The target was a STAS/SEC14 domain-containing protein from Archangiaceae.

Target sequence: MTQHREWKIGTHEARFESPNTLSVKIKGDIRVDEASQLIDICAELGAREPFYLIADMSEIGTIPSEARGVASKQIRPEWYRGVVYVGASFVAKAAVKSLSVVFYLAGKYTADVEFVSTPEEAPAALARQRAKHRIRVA

Starting minibinder sequence: PLSEEEKEELLSKVEEASEIILRYYFYGGKDENGNIEITEEEFLEAVRVQEKYADRAIEILRQ

Structure prediction before any mutation:
């Protein structure tokens, strides 16, 4: 049973830590094959149980339309118990908020979604999400 | 505090704006034939609507 897993996908990094947190840092442009690999990781982890995602987008470059299309088609809302986006640009923030709205409207999404400016803010945001979840399931 | 009618109107606005943003972001604002369906100005207006209302809409939609 794996308590820690790490992936390097091009320049991008992903790390899974117990008890169910995936941290992803995007560095530079993301190609369609790299987006698919990141989504495959989320699918593998989400098949076991819903997890928390910290998505650091502070150093993200260009996301070509093909990679964005893959993300919109393949991301499943039931994978996530909570999401924290770090350093999302104006446009990226609007896009991921829009996806979240669509998922919530469809009744398929119960995850908390938060946006923070810096990586240092992410642990506190995650702690708040974990606390909210404990209250909901108590 | 919003009335039920005000909540519905807010959710409808945010849903419409979100659809415009998604079509622009993922499809380049083009229809199935490749013709321009959504202009940059329409996209930016949808983003302004979302910036104003989306956090409130998400709070309403979360249980």
């Amino acid at each position: 049973m794996t308590q820690h897993r790490e992936w390097k996908i091009g320049t991008h990094e992903a790390r899974f830590e117990s008890p169910n947190t995936l941290s992803v840092k995007i560095k530079g442009d993301i190609r369609v094959d790299e987006a698919s690999q990141l989504i495959d990781i989320c699918a593998e982890l989400g098949a076991r149980e819903p997890f928390y995602l910290i998505a650091d987008m502070s150093e993200i470059g260009t996301i070509p339309s093909e990679a964005r299309g893959v993300a919109s088609k393949q991301i499943r809302p039931e994978w996530y118990r909570g999401v924290v986006y770090v350093g999302a640009s104006f446009v990226a923030k609007a896009a991921v908020k829009s996806l979240s709205v669509v998922f919530y409207l469809a009744g398929k999404y119960t995850a908390d979604v938060e946006f923070v400016s810096t990586p240092e803010e992410a642990p506190a945001a995650l702690a708040r999400q974990r606390a909210k979840h404990r209250i909901r399931v108590a | 505090p919003l009335s039920e009618e005000e909540k519905e109107e807010l959710l409808s606005k945010v849903e419409e704006a979100s659809e415009i943003i998604l079509r622009y972001y993922f499809y380049g604002g083009k229809d199935e034939n490749g013709n321009i369906e959504i202009t940059e100005e329409e996209f930016l207006e949808a983003v302004r609507v979302q910036e104003k209302y989306a956090d409130r809409a998400i709070e309403i939609l979360r249980q």

All structures and effects on binding described here were computed rather than measured.

## Candidate 1

The first candidate combined L22I, F43Y, V47L and Q50H. Binder Leu22 lay against target Ser98, Leu99 and Val102, Phe43 grazed target Val91, Val47 met target Phe90 and Ala94, and Gln50 hydrogen-bonded to target Ala94 and Ser98. Prediction placed the candidate above the starting design, making it the baseline. Ile22 preserved its contacts, Leu47 retained Phe90, and His50 kept the Ser98 bond while packing against target Lys97. That packing may have helped, although no substitution was isolated.

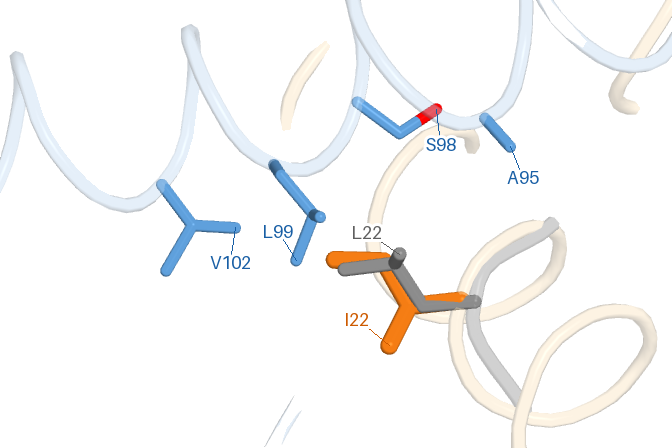
L22I beside target Ser98, Leu99 and Val102, with the old side chain gray, the new one orange and target residues blue. Throughout, dashed lines are the polar contacts of just the one model drawn; only those that persist from model to model count as bonds in the text.

## Candidate 2

S18Y, F26I, Y27Q and H50N replaced binder Ser18, which touched target Ser98 and Val101, Phe26 and Tyr27, both beside target Ser72, and His50, bonded to target Ser98. The resulting binder likely ranked far below the baseline. It could not be placed reliably, perhaps because tyrosine crowded position 18 or isoleucine could not substitute for the Phe26 ring.

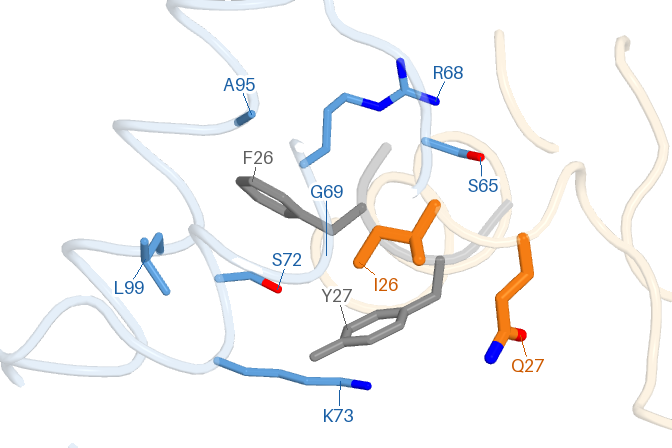
F26I and Y27Q near target Arg68, Ser72, Lys73 and Leu99.

## Candidate 3

E15D, I21E and L47D changed side chains resting on target Leu105, Ser98 and Phe90, respectively. Predicted affinity fell sharply, and no dependable binding geometry emerged. Burying carboxylates in place of hydrophobic side chains probably carried a heavy desolvation cost.

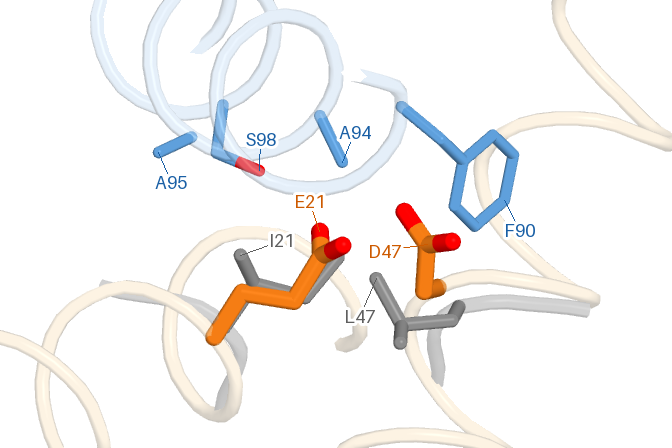
I21E and L47D laid onto the baseline pose, near target Phe90, Ala94 and Ser98.

## Candidate 4

V14L, Y25W, Y27S and H50R altered contacts with target Val101, Arg68, Ser72 and Ser98, respectively. The calculation put this candidate far below the baseline. Its placement was uncertain, but the larger residues, particularly tryptophan, may not have fitted the closely packed interface.

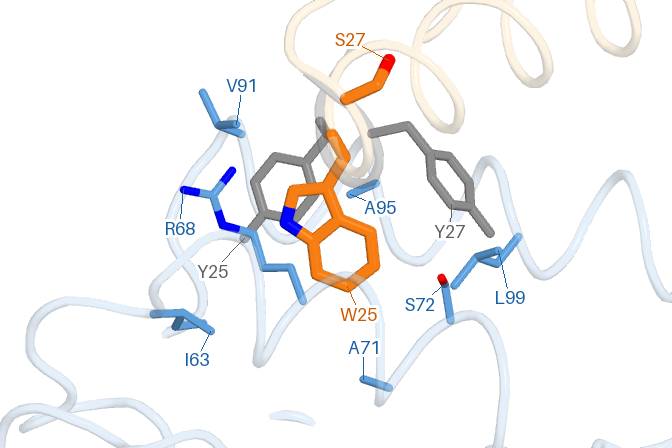
Y25W and Y27S laid onto the baseline pose, near target Arg68, Ser72, Val91 and Ala95.

## Candidate 5

Y27F, Y43F and H50Y replaced residues that bonded to target Ser72, grazed Val91 and bonded to Ser98, respectively. With them, the binder likely ranked below the baseline. Binder Phe27 packed against target Lys73, Phe43 against Val91, and Tyr50 added target Ala94 while still bonding to Ser98. The extra packing perhaps failed to offset lost hydrogen bonds, to Ser72 and between binder Arg62 and target Thr110.

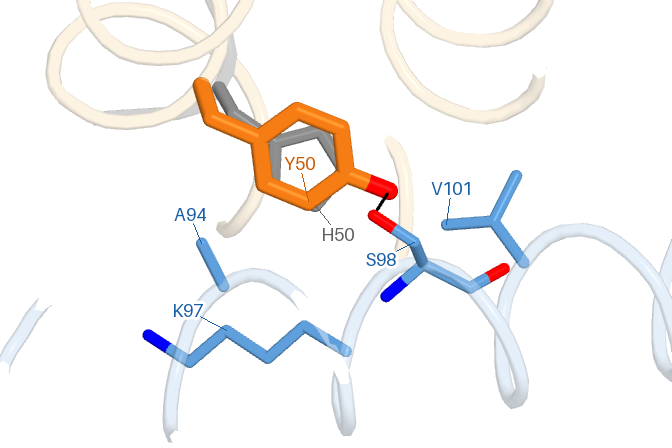
H50Y among target Ala94, Lys97, Ser98 and Val101.

## Candidate 6

G28E, E37V and R48E involved positions with no persistent target contact. Predicted affinity increased, and this candidate became the baseline. Only Glu28, in the binder's loop, reached the target, hydrogen-bonding to its Ser65. This bond may have contributed, although indirect effects of the other substitutions could not be excluded.

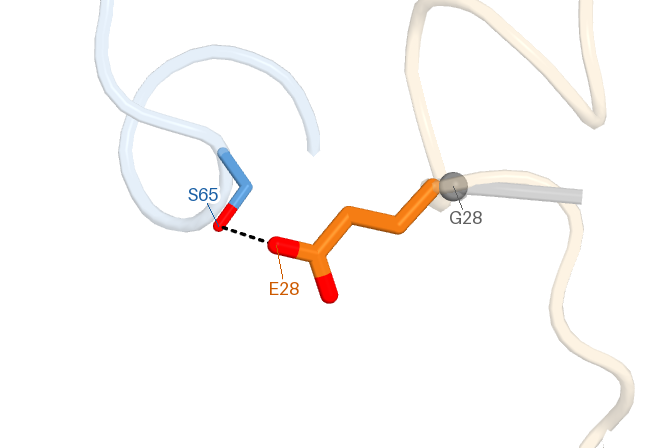
G28E beside target Ser65.

## Candidate 7

F26M, L47M, L61A and R62K came next. Binder Phe26 had touched target Arg68, Ser72, Ala95 and Leu99, Leu47 target Phe90, Leu61 target Tyr104 and Leu105, and Arg62 target Tyr104, Thr110 and Asp112. Modelling placed the candidate below the baseline. The methionines preserved their contacts and Lys62 kept the Asp112 salt bridge, but Ala61 scarcely reached its partners, suggesting a cost in hydrophobic packing.

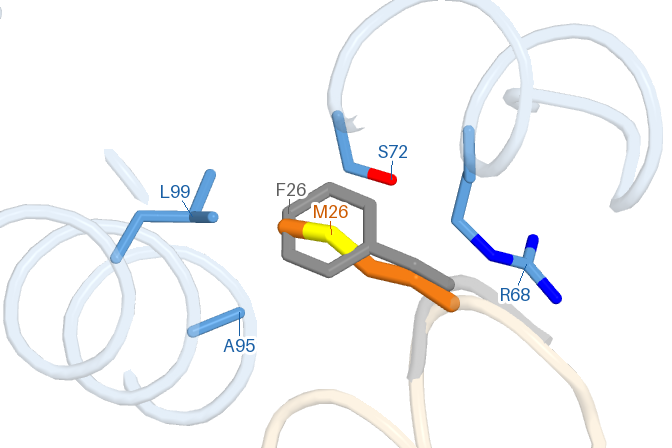
F26M against target Arg68, Ser72, Ala95 and Leu99.

## Candidate 8

I22A, E28I and R62N affected packing against target Ser98, Leu99 and Val102, the Ser65 hydrogen bond and the Asp112 salt bridge, respectively. The binder was expected to rank far below the baseline. Its Ala22 made only glancing contact, while Ile28 and Asn62 made no lasting contact. The shortened side chains at 22 and 62 probably could not span the interface.

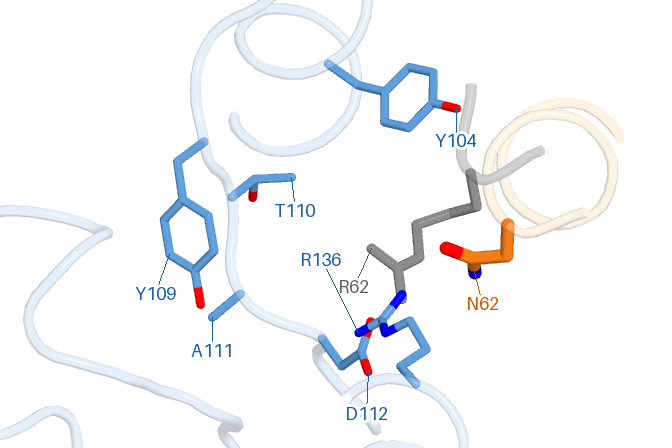
R62N near target Tyr104, Thr110 and Asp112.

## Candidate 9

Among P1S, E19L, E51D and R62K, only the last two changed interface residues: Glu51 lay on target Phe90, and Arg62 paired with target Asp112. Computed affinity rose, giving a new baseline. Asp51 and Lys62 retained those partners, Leu19 brushed target Val102, and binder Ile21 gained packing against target Ala94 and Ala95. Closer seating of the first helix was a plausible reason, though not one traceable to a single substitution.

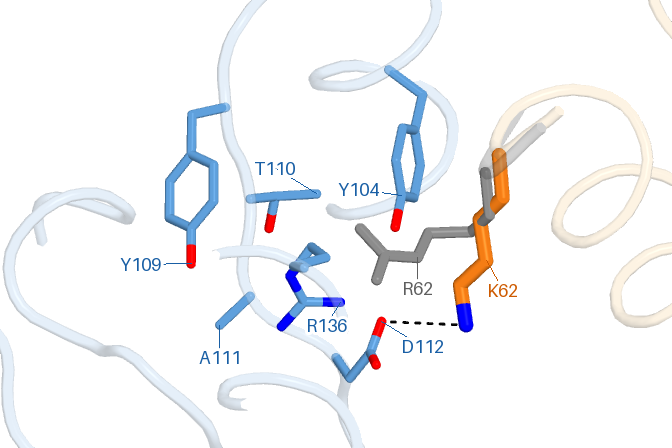
R62K near target Tyr104, Asp112 and Arg136.

## Candidate 10

Y27F, Y43L, D51E and K62R changed residues adjoining target Ser72, Val91, Phe90 and Asp112, respectively. The prediction put this combination below the baseline. Binder Arg62 regained its bond to the target Thr110 backbone, but Phe27 lacked the hydroxyl for Ser72, Leu43 lost contact and Glu51 only skimmed Phe90. These small losses may have accumulated.

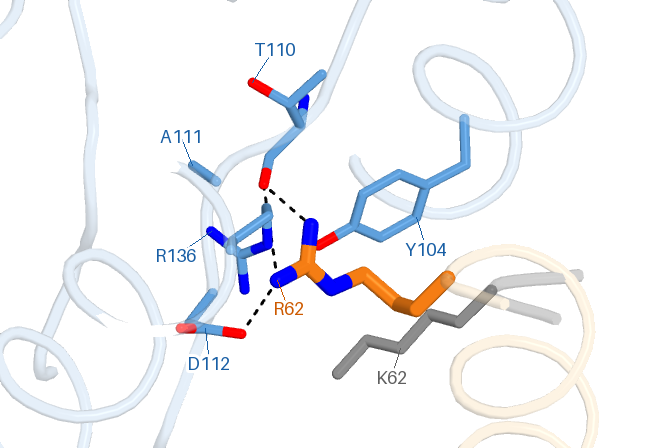
K62R near target Tyr104, Thr110 and Asp112.

## Candidate 11

V14R, E15S and D51N replaced side chains packed against target Val101, Leu105 and Phe90, respectively. This binder likely ranked far below the baseline. Those contacts faded or vanished, and binder His50 lost its bond to target Ser98. A long, charged arginine was probably ill suited to the nonpolar surface at Val101.

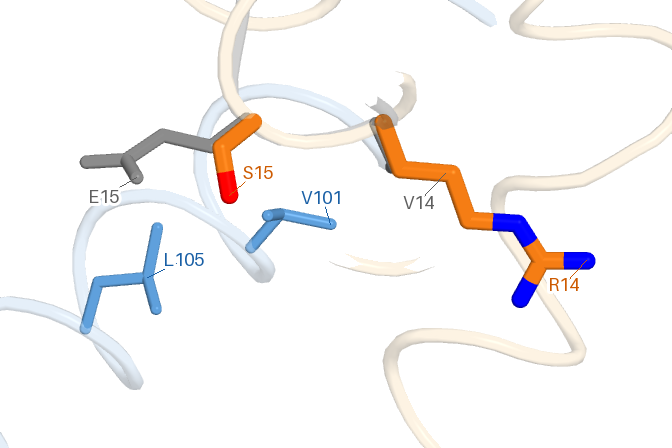
V14R and E15S beside target Val101 and Leu105.

## Candidate 12

L19F, H50N, I58Y and K62P altered residues at target Val102, Ser98, Val101 and Asp112, respectively. Predicted affinity decreased greatly. Binder Phe19 packed against Val102 and Asn50 kept the Ser98 bond, but Tyr58 lost target Lys97 and Val101, and Pro62 lost the salt bridge. The damage probably lay toward the end of the binder's second helix, which proline could also have distorted.

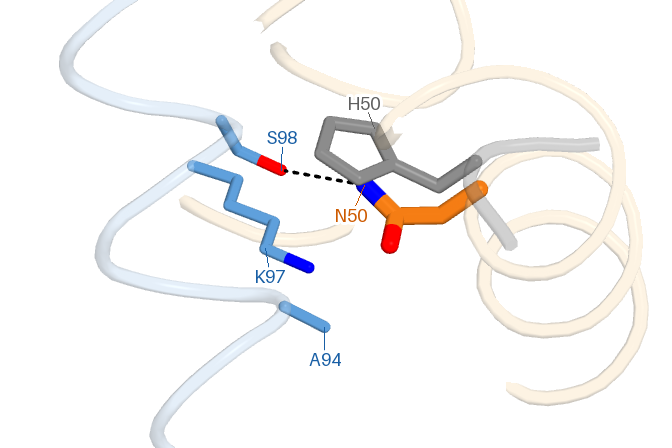
H50N beside target Ala94, Lys97 and Ser98.

## Candidate 13

I36P, at a loop position without target contact, accompanied Y43F, H50M and K62R, at residues adjoining target Val91, Ser98 and Asp112. Modelling placed the candidate about level with the baseline, which was retained. Binder Met50 packed against target Lys97 and Ser98 without a hydrogen bond, Arg62 bonded to target Tyr104 instead of Asp112, and Tyr27 lost its bond to target Ser72. The lost polar interactions therefore appeared dispensable in this combination.

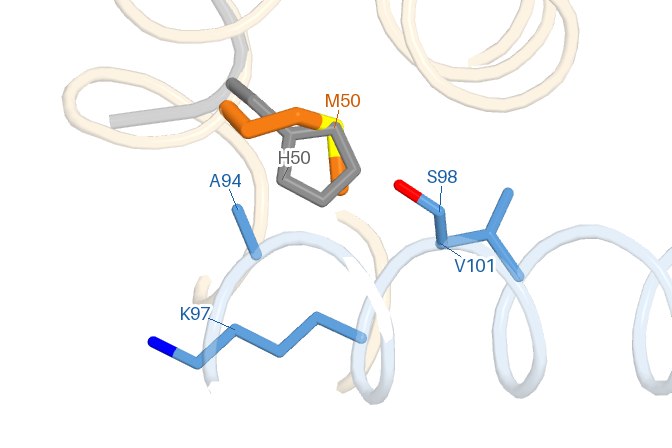
H50M among target Ala94, Lys97, Ser98 and Val101.

## Candidate 14

E15I, L19M, E28G and H50N changed residues meeting target Leu105, Val102, Ser65 and Ser98, respectively. The binder likely ranked alongside the baseline, which again stood. Its Ile15 still covered Leu105, and Asn50 bonded to Ser98 and the target Ala94 backbone. Gly28 gave up the Ser65 bond, suggesting that this interaction was either minor or compensated.

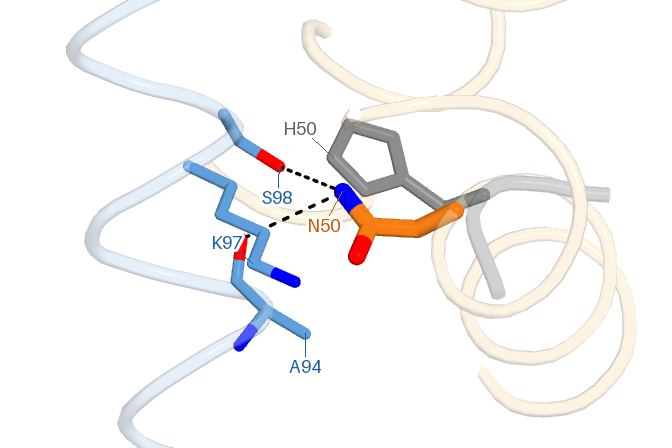
H50N with target Ala94, Lys97 and Ser98.

## Candidate 15

E15H, L19I and L47A replaced residues that covered target Leu105, brushed Val102 and rested on Phe90, respectively. Predicted affinity decreased relative to the baseline. Binder His15 kept its contact, whereas Ile19 and Ala47 no longer held theirs. Alanine was probably too short to cover the Phe90 ring.

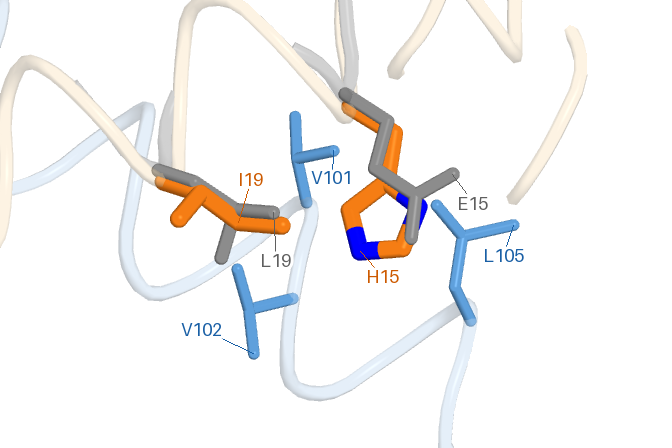
E15H and L19I near target Val101, Val102 and Leu105.

## Candidate 16

S18Y and I22F changed residues lying against target Ser98 and its helical neighbours, and L47V one on target Phe90. The calculation placed this candidate far below the baseline. No reliable complex was obtained, as with candidate 2, which also carried S18Y. Crowding at binder position 18 was thus plausible, although Phe22 could also have clashed.

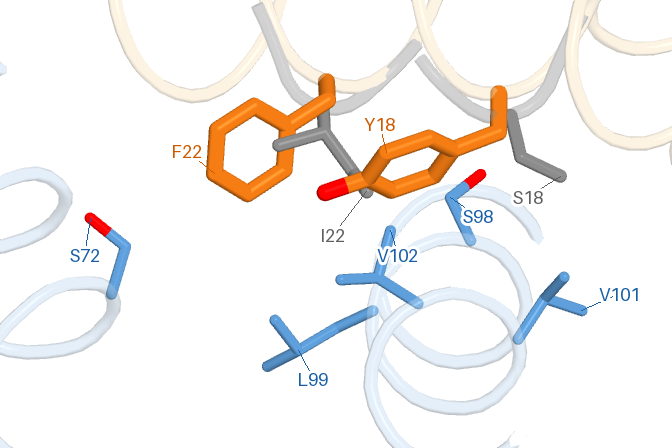
S18Y and I22F near target Ser98, Leu99, Val101 and Val102.

## The resulting design

Candidate 9 was the best design overall, with predicted binding far better than that of the starting sequence. It carried L22I, F43Y, V47L and Q50H from candidate 1, G28E, E37V and R48E from candidate 6, and its own P1S, E19L, E51D and R62K.

Final sequence: SLSEEEKEELLSKVEEASLIIIRYYFYEGKDENGNIVITEEEYLEALEVHDKYADRAIEILKQ

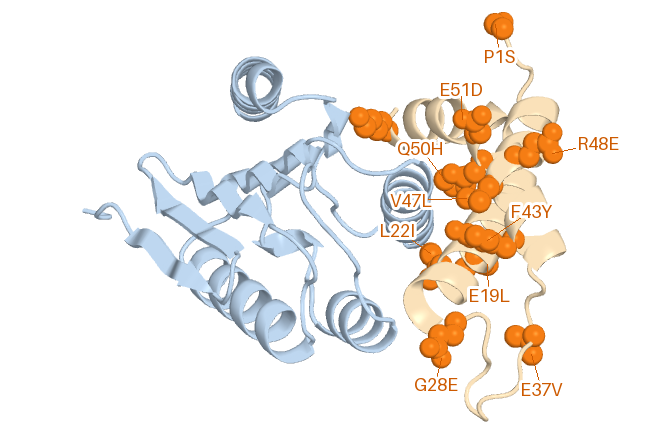
The final complex, with the target pale blue, the binder pale orange and side chains that differ from the start as orange spheres.

The predictions favored a closely fitted, largely hydrophobic face along the target helix running from Phe90 to Leu105, although combined substitutions left each positional preference an inference. On the binder, this meant aliphatic side chains at 14, 21, 22, 47, 58 and 61, a small residue at 18, and the rings of Tyr25 and Phe26 against target Arg68 and Ala95. Binder position 50 accommodated histidine, asparagine or methionine beside target Ser98, while 62 suited lysine or arginine near target Tyr104 and Asp112. Tyrosine was preferred at binder position 27, although neither its hydrogen bond nor that of Glu28 appeared essential.

The predictions disfavored candidates that put charge at binder positions 14, 21 or 47, larger aromatic residues at 18, 22, 25 or 58, alanine at 22, 47 or 61, or asparagine or proline at 62.